User: The target is a HEAT repeat protein from Actinomycetes, possibly a single domain of it: MADDPDARVRIAAFHALSCDRCKSDSCAPGPDRVLEPALHHLSSDPDPQVRLRAAELVGKFAHSDARAVAALKASHTKDPSPAVRKKAGWYAPGGTIYERTAPPAP

The starting binder is a nanobody, numbered sequentially along its chain: EVQLVESGGGVVQPGGSLRLSCVASRILSRYSSMAWYRQTPGNQRDWLATINYFGISFYADSVKGRFTVSRDNAKNTVYLQMNSLRPEDTALYYCRDTLRGYWGQGTLVTVSS

The predicted pose of the binder on its target:
Amino acid sequence: MADDPDARVRIAAFHALSCDRCKSDSCAPGPDRVLEPALHHLSSDPDPQVRLRAAELVGKFAHSDARAVAALKASHTKDPSPAVRKKAGWYAPGGTIYERTAPPAP
Amino acid sequence: EVQLVESGGGVVQPGGSLRLSCVASRILSRYSSMAWYRQTPGNQRDWLATINYFGISFYADSVKGRFTVSRDNAKNTVYLQMNSLRPEDTALYYCRDTLRGYWGQGTLVTVSS
């Protein structure tokens, strides 16, 4: 699913992984089942549309996982696609979505 | 099935350098990212660095500036250059194929005077 050669299938798999219906405690996949494929495809997928969707999913972990932060910063700076650089920037530290979604200070 | 073999570990004094290698048994997918992790006894494996197929790399804050990851796709090999080593870098070091989730057996790095 997430490693299918067809980019449209890969995008649909990320949508299914991020579905709110599956975020309940017994249905939700563990962090490595969601974050690990998203990190892989953000960093290495040849299709920029897949990388865009992966950035959104990785962004959900930007406040809790150091890999997510590092990947988003790298994509924001160095991804070959301007659209992916812009999207990753929104979710990286200092980005508008990152700041809007920051957890409350302890 | 891909097998990953790390090498280059050893004993080094603080401030020293080591270069680790990770050789894959088959041609890696062009979509694969390769990552380095390390583990001390009783702890989870800690992520250190990732390099993607495009050669873009990113690092955990604890090693940024000291460690450099690189890859040679023609040799199916990923490297980790470790400089300015500290005693807290003592660990078993693993490479990982992040597409398929494969792990190597690890190579031990000991930083001690």

Where does it sit?

Advisor: It covers a mostly helical surface, including target Glu36, His40, Ser43 and Ser44, and a stretch from Arg67 to Lys78. All three CDR loops take part, along with framework Tyr37 and Trp47. Every structure and binding effect here is a computed prediction, not an experimental result. Each mutant is compared with the template, the best design so far.

User: What does Tyr31Asn/Asn52Leu do?

Advisor: Tyr31, in CDR1, rests on target Pro46 and hydrogen-bonds through its backbone to His40. Asn52, in CDR2, lies against target Ser43 and bonds to its backbone. The mutant ranks lower, with no reliable pose. Leucine cannot form asparagine's side-chain bond, but either substitution could be responsible.

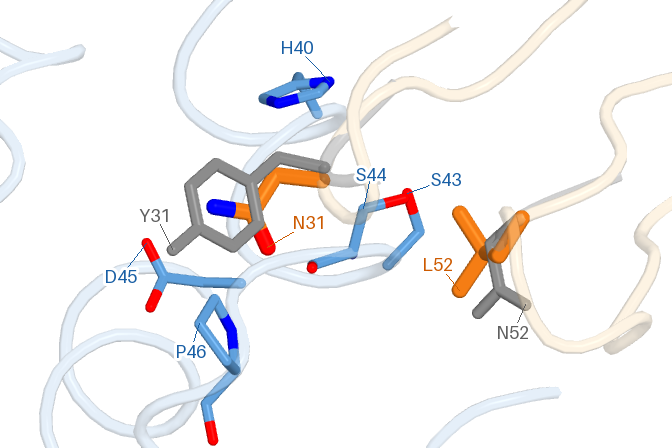
Tyr31Asn/Asn52Leu laid onto the template's pose near His40, Ser43 and Pro46, with old side chains gray, new ones orange and target residues blue. Here and below, any dashes link polar atoms that lie close in one sampled model; the text counts only contacts that most of the models share.

User: And Ser32Asp/Asn52Trp?

Advisor: Ser32, in CDR1, only grazes target His40 and Ser44, while Asn52 holds Ser43. Computed binding goes down, and the placement is uncertain. Tryptophan may be too bulky here, though the added charge could also matter.

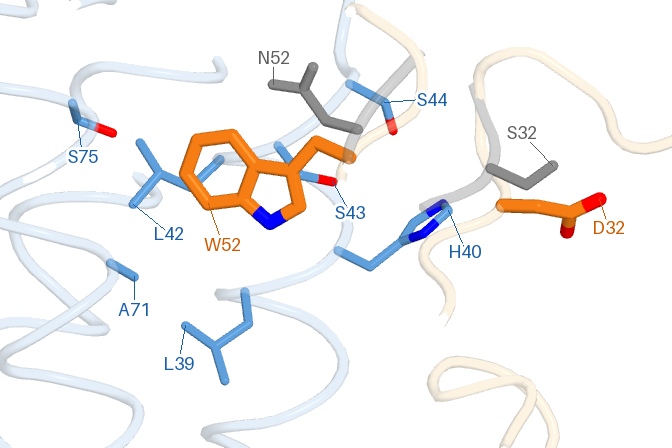
Ser32Asp/Asn52Trp near target His40, Ser43 and Ser44.

User: What about Ile56Gly alone?

Advisor: Ile56, in CDR2, leans on target Lys78. The modelled interaction gets weaker, and no dependable pose emerges. Glycine probably gives up a useful contact with the lysine's hydrocarbon stem, and may loosen the loop.

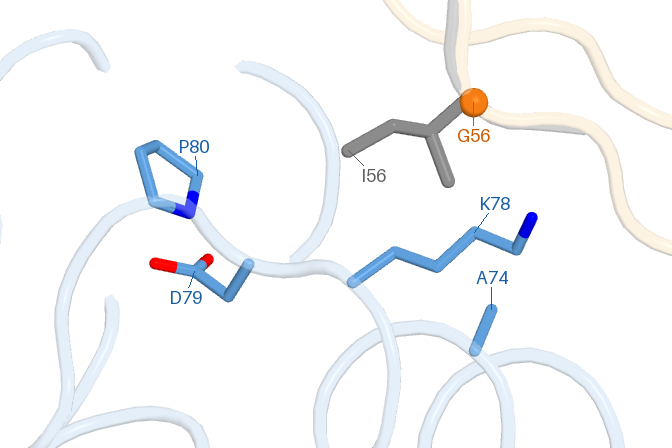
Ile56Gly laid onto the template's pose beside target Ala74 and Lys78.

User: How does Phe54Ile fare?

Advisor: Phe54, also in CDR2, lies against target Ser44. This mutant ranks lower and cannot be placed with confidence. Isoleucine is hydrophobic too, so the ring's size or flat shape may be what counts.

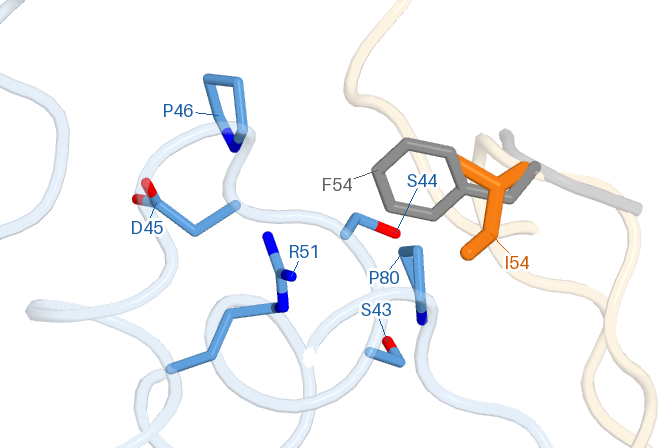
Phe54Ile laid onto the template's pose near target Ser44 and Pro46.

User: What happens with Ser32Gln/Phe54Ala?

Advisor: Ser32 just brushes target His40 and Ser44, and Phe54 covers Ser44. Computed binding falls, leaving the pose unresolved. Losing the ring is a plausible cause, although the longer side chain at 32 may contribute.

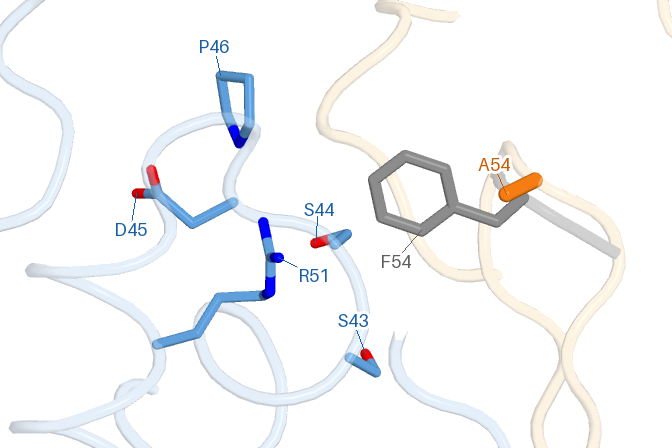
Phe54Ala near target Ser43, Ser44 and Pro46.

User: And Asn52Arg/Ile56Ala?

Advisor: These replace the residue bonded to target Ser43 and the one touching Lys78. The result is a weaker modelled interaction with no trustworthy geometry. Arginine might crowd Ser43, and alanine might fall short of Lys78, but the two effects cannot be separated.

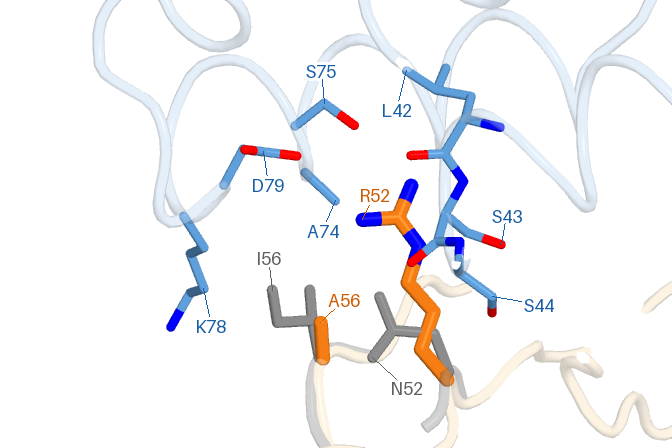
Asn52Arg/Ile56Ala laid onto the template's pose near target Ser43 and Lys78.

User: What does Phe54Asp give?

Advisor: It swaps the ring on target Ser44 for a short acid. The mutant ranks below the template, without a settled pose. Aspartate offers little packing surface and may sit unfavorably near target Asp45. The ring is the common loss across the substitutions at 54.

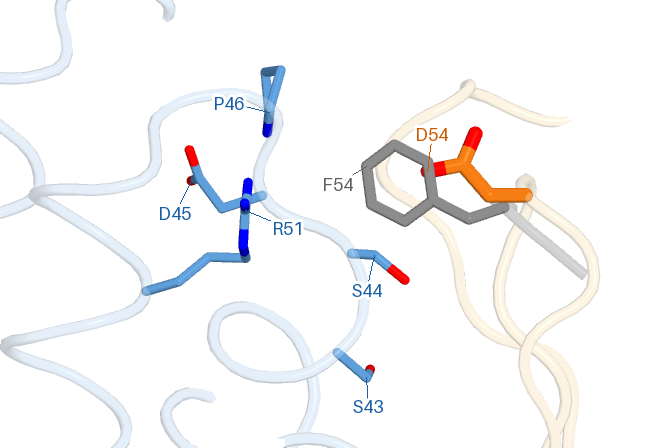
Phe54Asp laid onto the template's pose near target Ser44, Asp45 and Pro46.

User: How about Phe58Asp?

Advisor: Phe58, in CDR2, spreads over target Ala70, Ala71 and Ala74. Computed binding drops, and the docking is uncertain. These alanines form a nonpolar patch, where a carboxylate would probably shed water without gaining a partner.

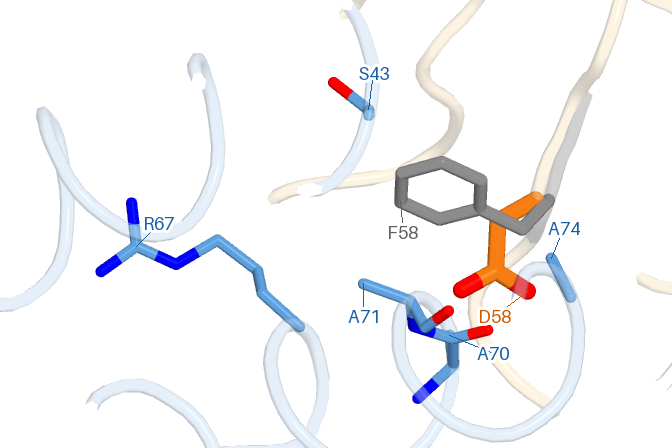
Phe58Asp laid onto the template's pose over target Ala70, Ala71 and Ala74.

User: What about Tyr31Gln?

Advisor: Tyr31 has its ring on target Pro46 and its backbone bonded to His40. The ranking is essentially unchanged. Gln31 keeps the backbone bond and lies against His40 instead.

Elsewhere, binder Trp47 reaches Ala66, Arg96 gains a salt bridge to target Asp32, and Thr98 touches Glu36. Meanwhile, binder Ser33 loses its bond to Ser44, Asn52 its packing on Ser43, and Phe58 its contact with Ala74. Gains and losses appear to cancel, so Tyr31 stays.

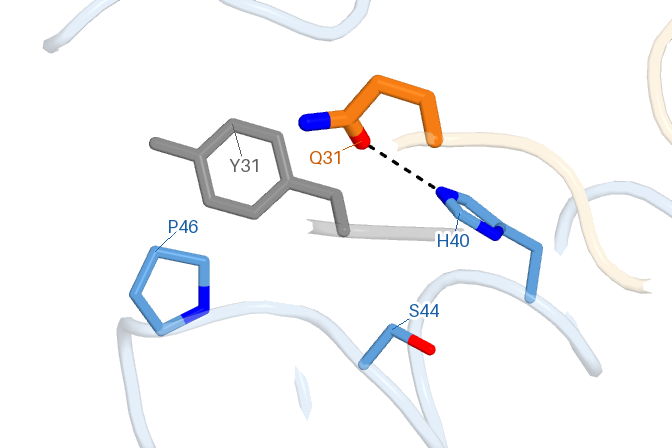
Tyr31Gln beside target His40, Ser44 and Pro46.

User: And Tyr31Asp/Phe58Tyr?

Advisor: The original rings sit on target Pro46 and the alanine patch, respectively. Computed binding stays about level, and the template is kept. Tyrosine preserves a ring at 58, which may help, but the pose is too uncertain to explain the result.

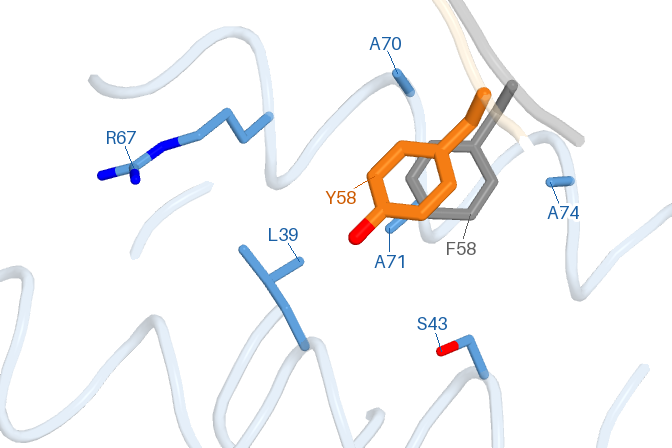
Phe58Tyr near target Ala70, Ala71 and Ala74.

User: How does Tyr31Leu compare?

Advisor: This again replaces the residue touching target His40 and Pro46. The modelled interaction weakens, and no clear pose is found. Since glutamine is tolerated, losing the ring is not a sufficient explanation. The position may prefer some polar character.

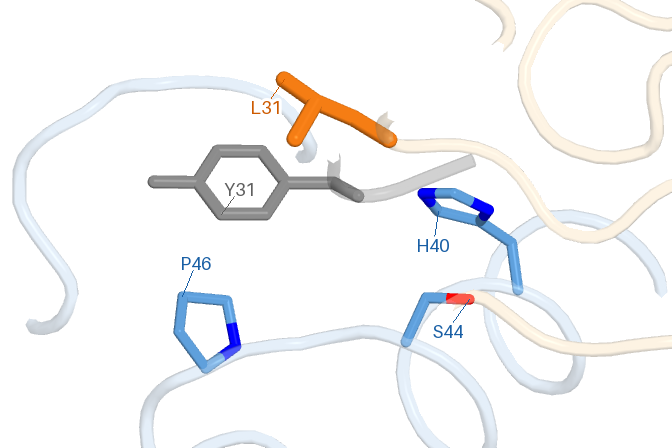
Tyr31Leu beside target His40, Ser44 and Pro46.

User: What does Arg96Tyr do?

Advisor: Arg96, in CDR3, forms a salt bridge with target Glu36. The mutant ranks lower, its placement in doubt. Tyrosine has no positive charge, so the loss of that pairing is the likely cause.

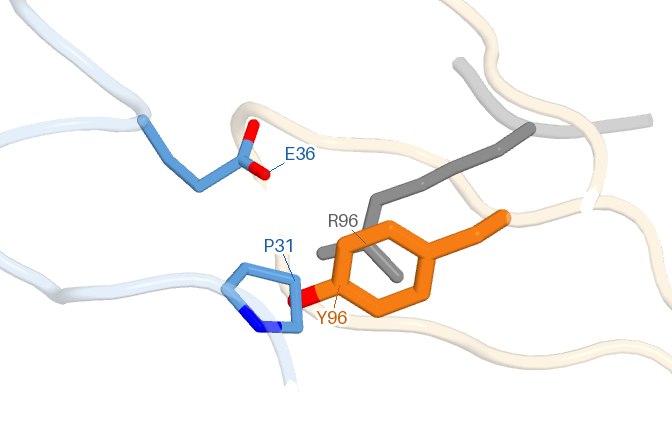
Arg96Tyr near target Pro31 and Glu36.

User: And Asn52Gly?

Advisor: Asn52 presses against target Ser43 and hydrogen-bonds to its backbone. Computed binding goes up sharply, and this mutant becomes the template.

Gly52 itself hardly touches Ser43 and Ser44. The new contacts belong to binder Ser33, in CDR1, which now packs against target His40 and hydrogen-bonds to both its backbone and side chain. Removing the asparagine probably lets the surfaces settle closer, which is worth more than its one bond. That fits the lower ranks of the pairs containing leucine, tryptophan or arginine here.

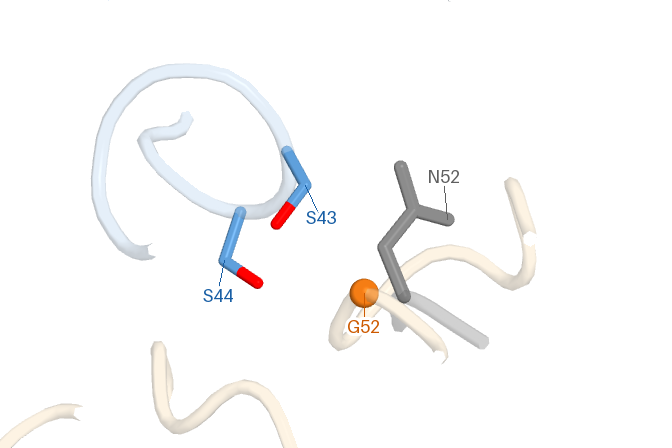
Asn52Gly beside target Ser43 and Ser44.

User: What happens with Ser33Thr on that template?

Advisor: Ser33 now hydrogen-bonds to target His40, Ser43 and Ser44, and packs on His40. The modelled interaction gets stronger, so Thr33 is carried forward alongside Gly52.

Threonine keeps the packing and its side-chain bonds to His40 and Ser44, but loses the bond to Ser43 and the one from its own backbone to His40. The contacts therefore do not explain the gain. Its extra methyl may fill space or steady the hydroxyl.

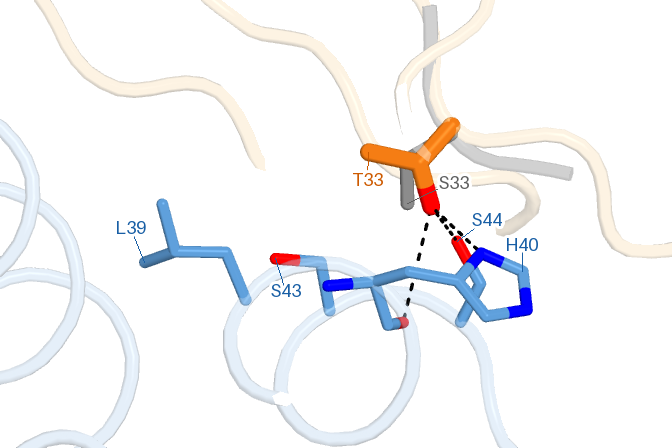
Ser33Thr among target Leu39, His40, Ser43 and Ser44.

User: What about Ile56Met/Ser57Asp?

Advisor: Ile56 rests on target Lys78, while its CDR2 neighbor Ser57 only skims Ala74 and Lys78. The pair ranks higher, and both substitutions join the template.

Met56 packs against target Ser43, Ala74 and Ser75. Asp57 takes over Lys78, with a salt bridge and a hydrogen bond from its own backbone. A flexible nonpolar chain seems to suit the space between the helices, and an acid complements the lysine, but neither substitution can be credited alone.

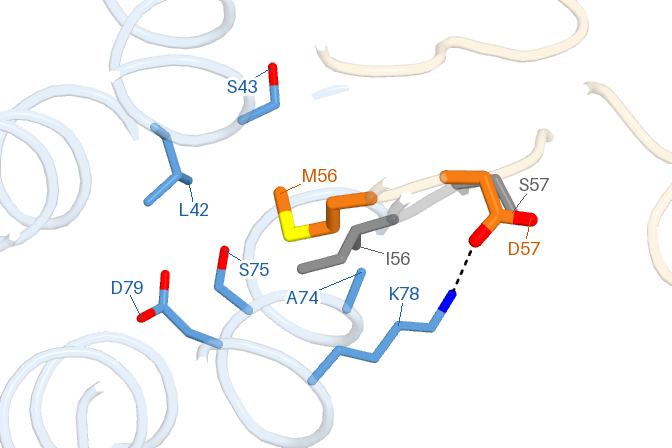
Ile56Met/Ser57Asp near target Ser43, Ala74, Ser75 and Lys78.

User: And Phe54Leu/Phe58Val?

Advisor: In this template, Phe54 covers target Ser44 and Pro46, and Phe58 spans Ala70, Ala71 and Ala74. Computed binding goes down steeply, so both phenylalanines stay.

Leu54 shifts to target Ser43 and Arg51, making a backbone-to-backbone bond with Ser43. Val58 reaches only Ala70, and binder Asp57 loses its backbone bond to Lys78. The smaller side chains probably cover too little surface and let CDR2 shift, though the share of each is unknown.

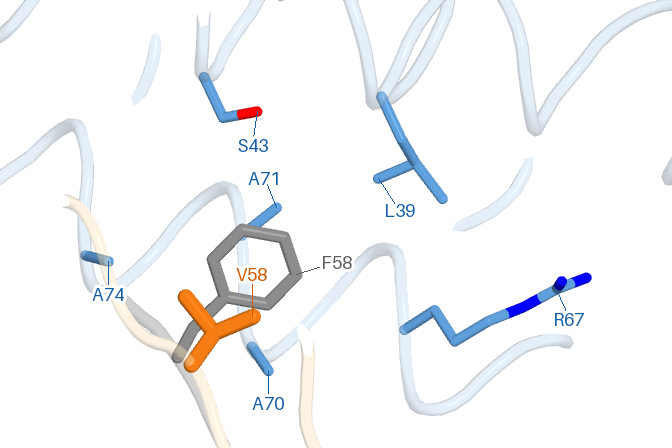
Phe58Val over target Ala70, Ala71 and Ala74.

User: Which design is best overall?

Advisor: The one carrying Ser33Thr/Asn52Gly/Ile56Met/Ser57Asp. It ranks far above the start and has a confidently predicted interface. Its sequence is: EVQLVESGGGVVQPGGSLRLSCVASRILSRYSTMAWYRQTPGNQRDWLATIGYFGMDFYADSVKGRFTVSRDNAKNTVYLQMNSLRPEDTALYYCRDTLRGYWGQGTLVTVSS

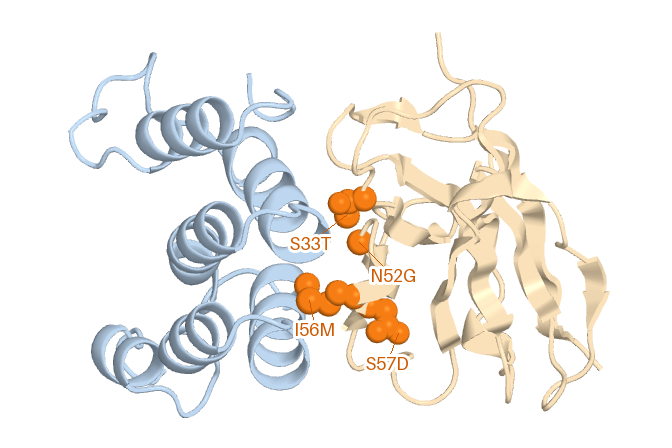
The final complex, with the target pale blue, the binder pale orange and the side chains that differ from the start as orange spheres.

User: What does this target want from a binder?

Advisor: The predictions favor a close fit around target His40, Ser43 and Ser44, with glycine at binder position 52 and a small hydroxyl side chain, preferably threonine, at 33. They favor aromatic rings at 54, over Ser44 and Pro46, and at 58, over the alanine patch. Methionine at 56 and aspartate at 57 do well together, one packing between the helices and the other pairing with Lys78.

Arginine at 96 is favored opposite target Glu36. Position 31 bonds through its backbone and accepts glutamine as well as tyrosine. Binder Tyr37 and Trp47 on Arg67, Leu99 on His40, and Arg100 paired with Asp3 add modelled support, though none is varied.

The predictions argue against bulk at 52, leucine at 31, stripping the side chain from 56, removing the charge at 96, and giving up either CDR2 phenylalanine for a smaller or acidic residue.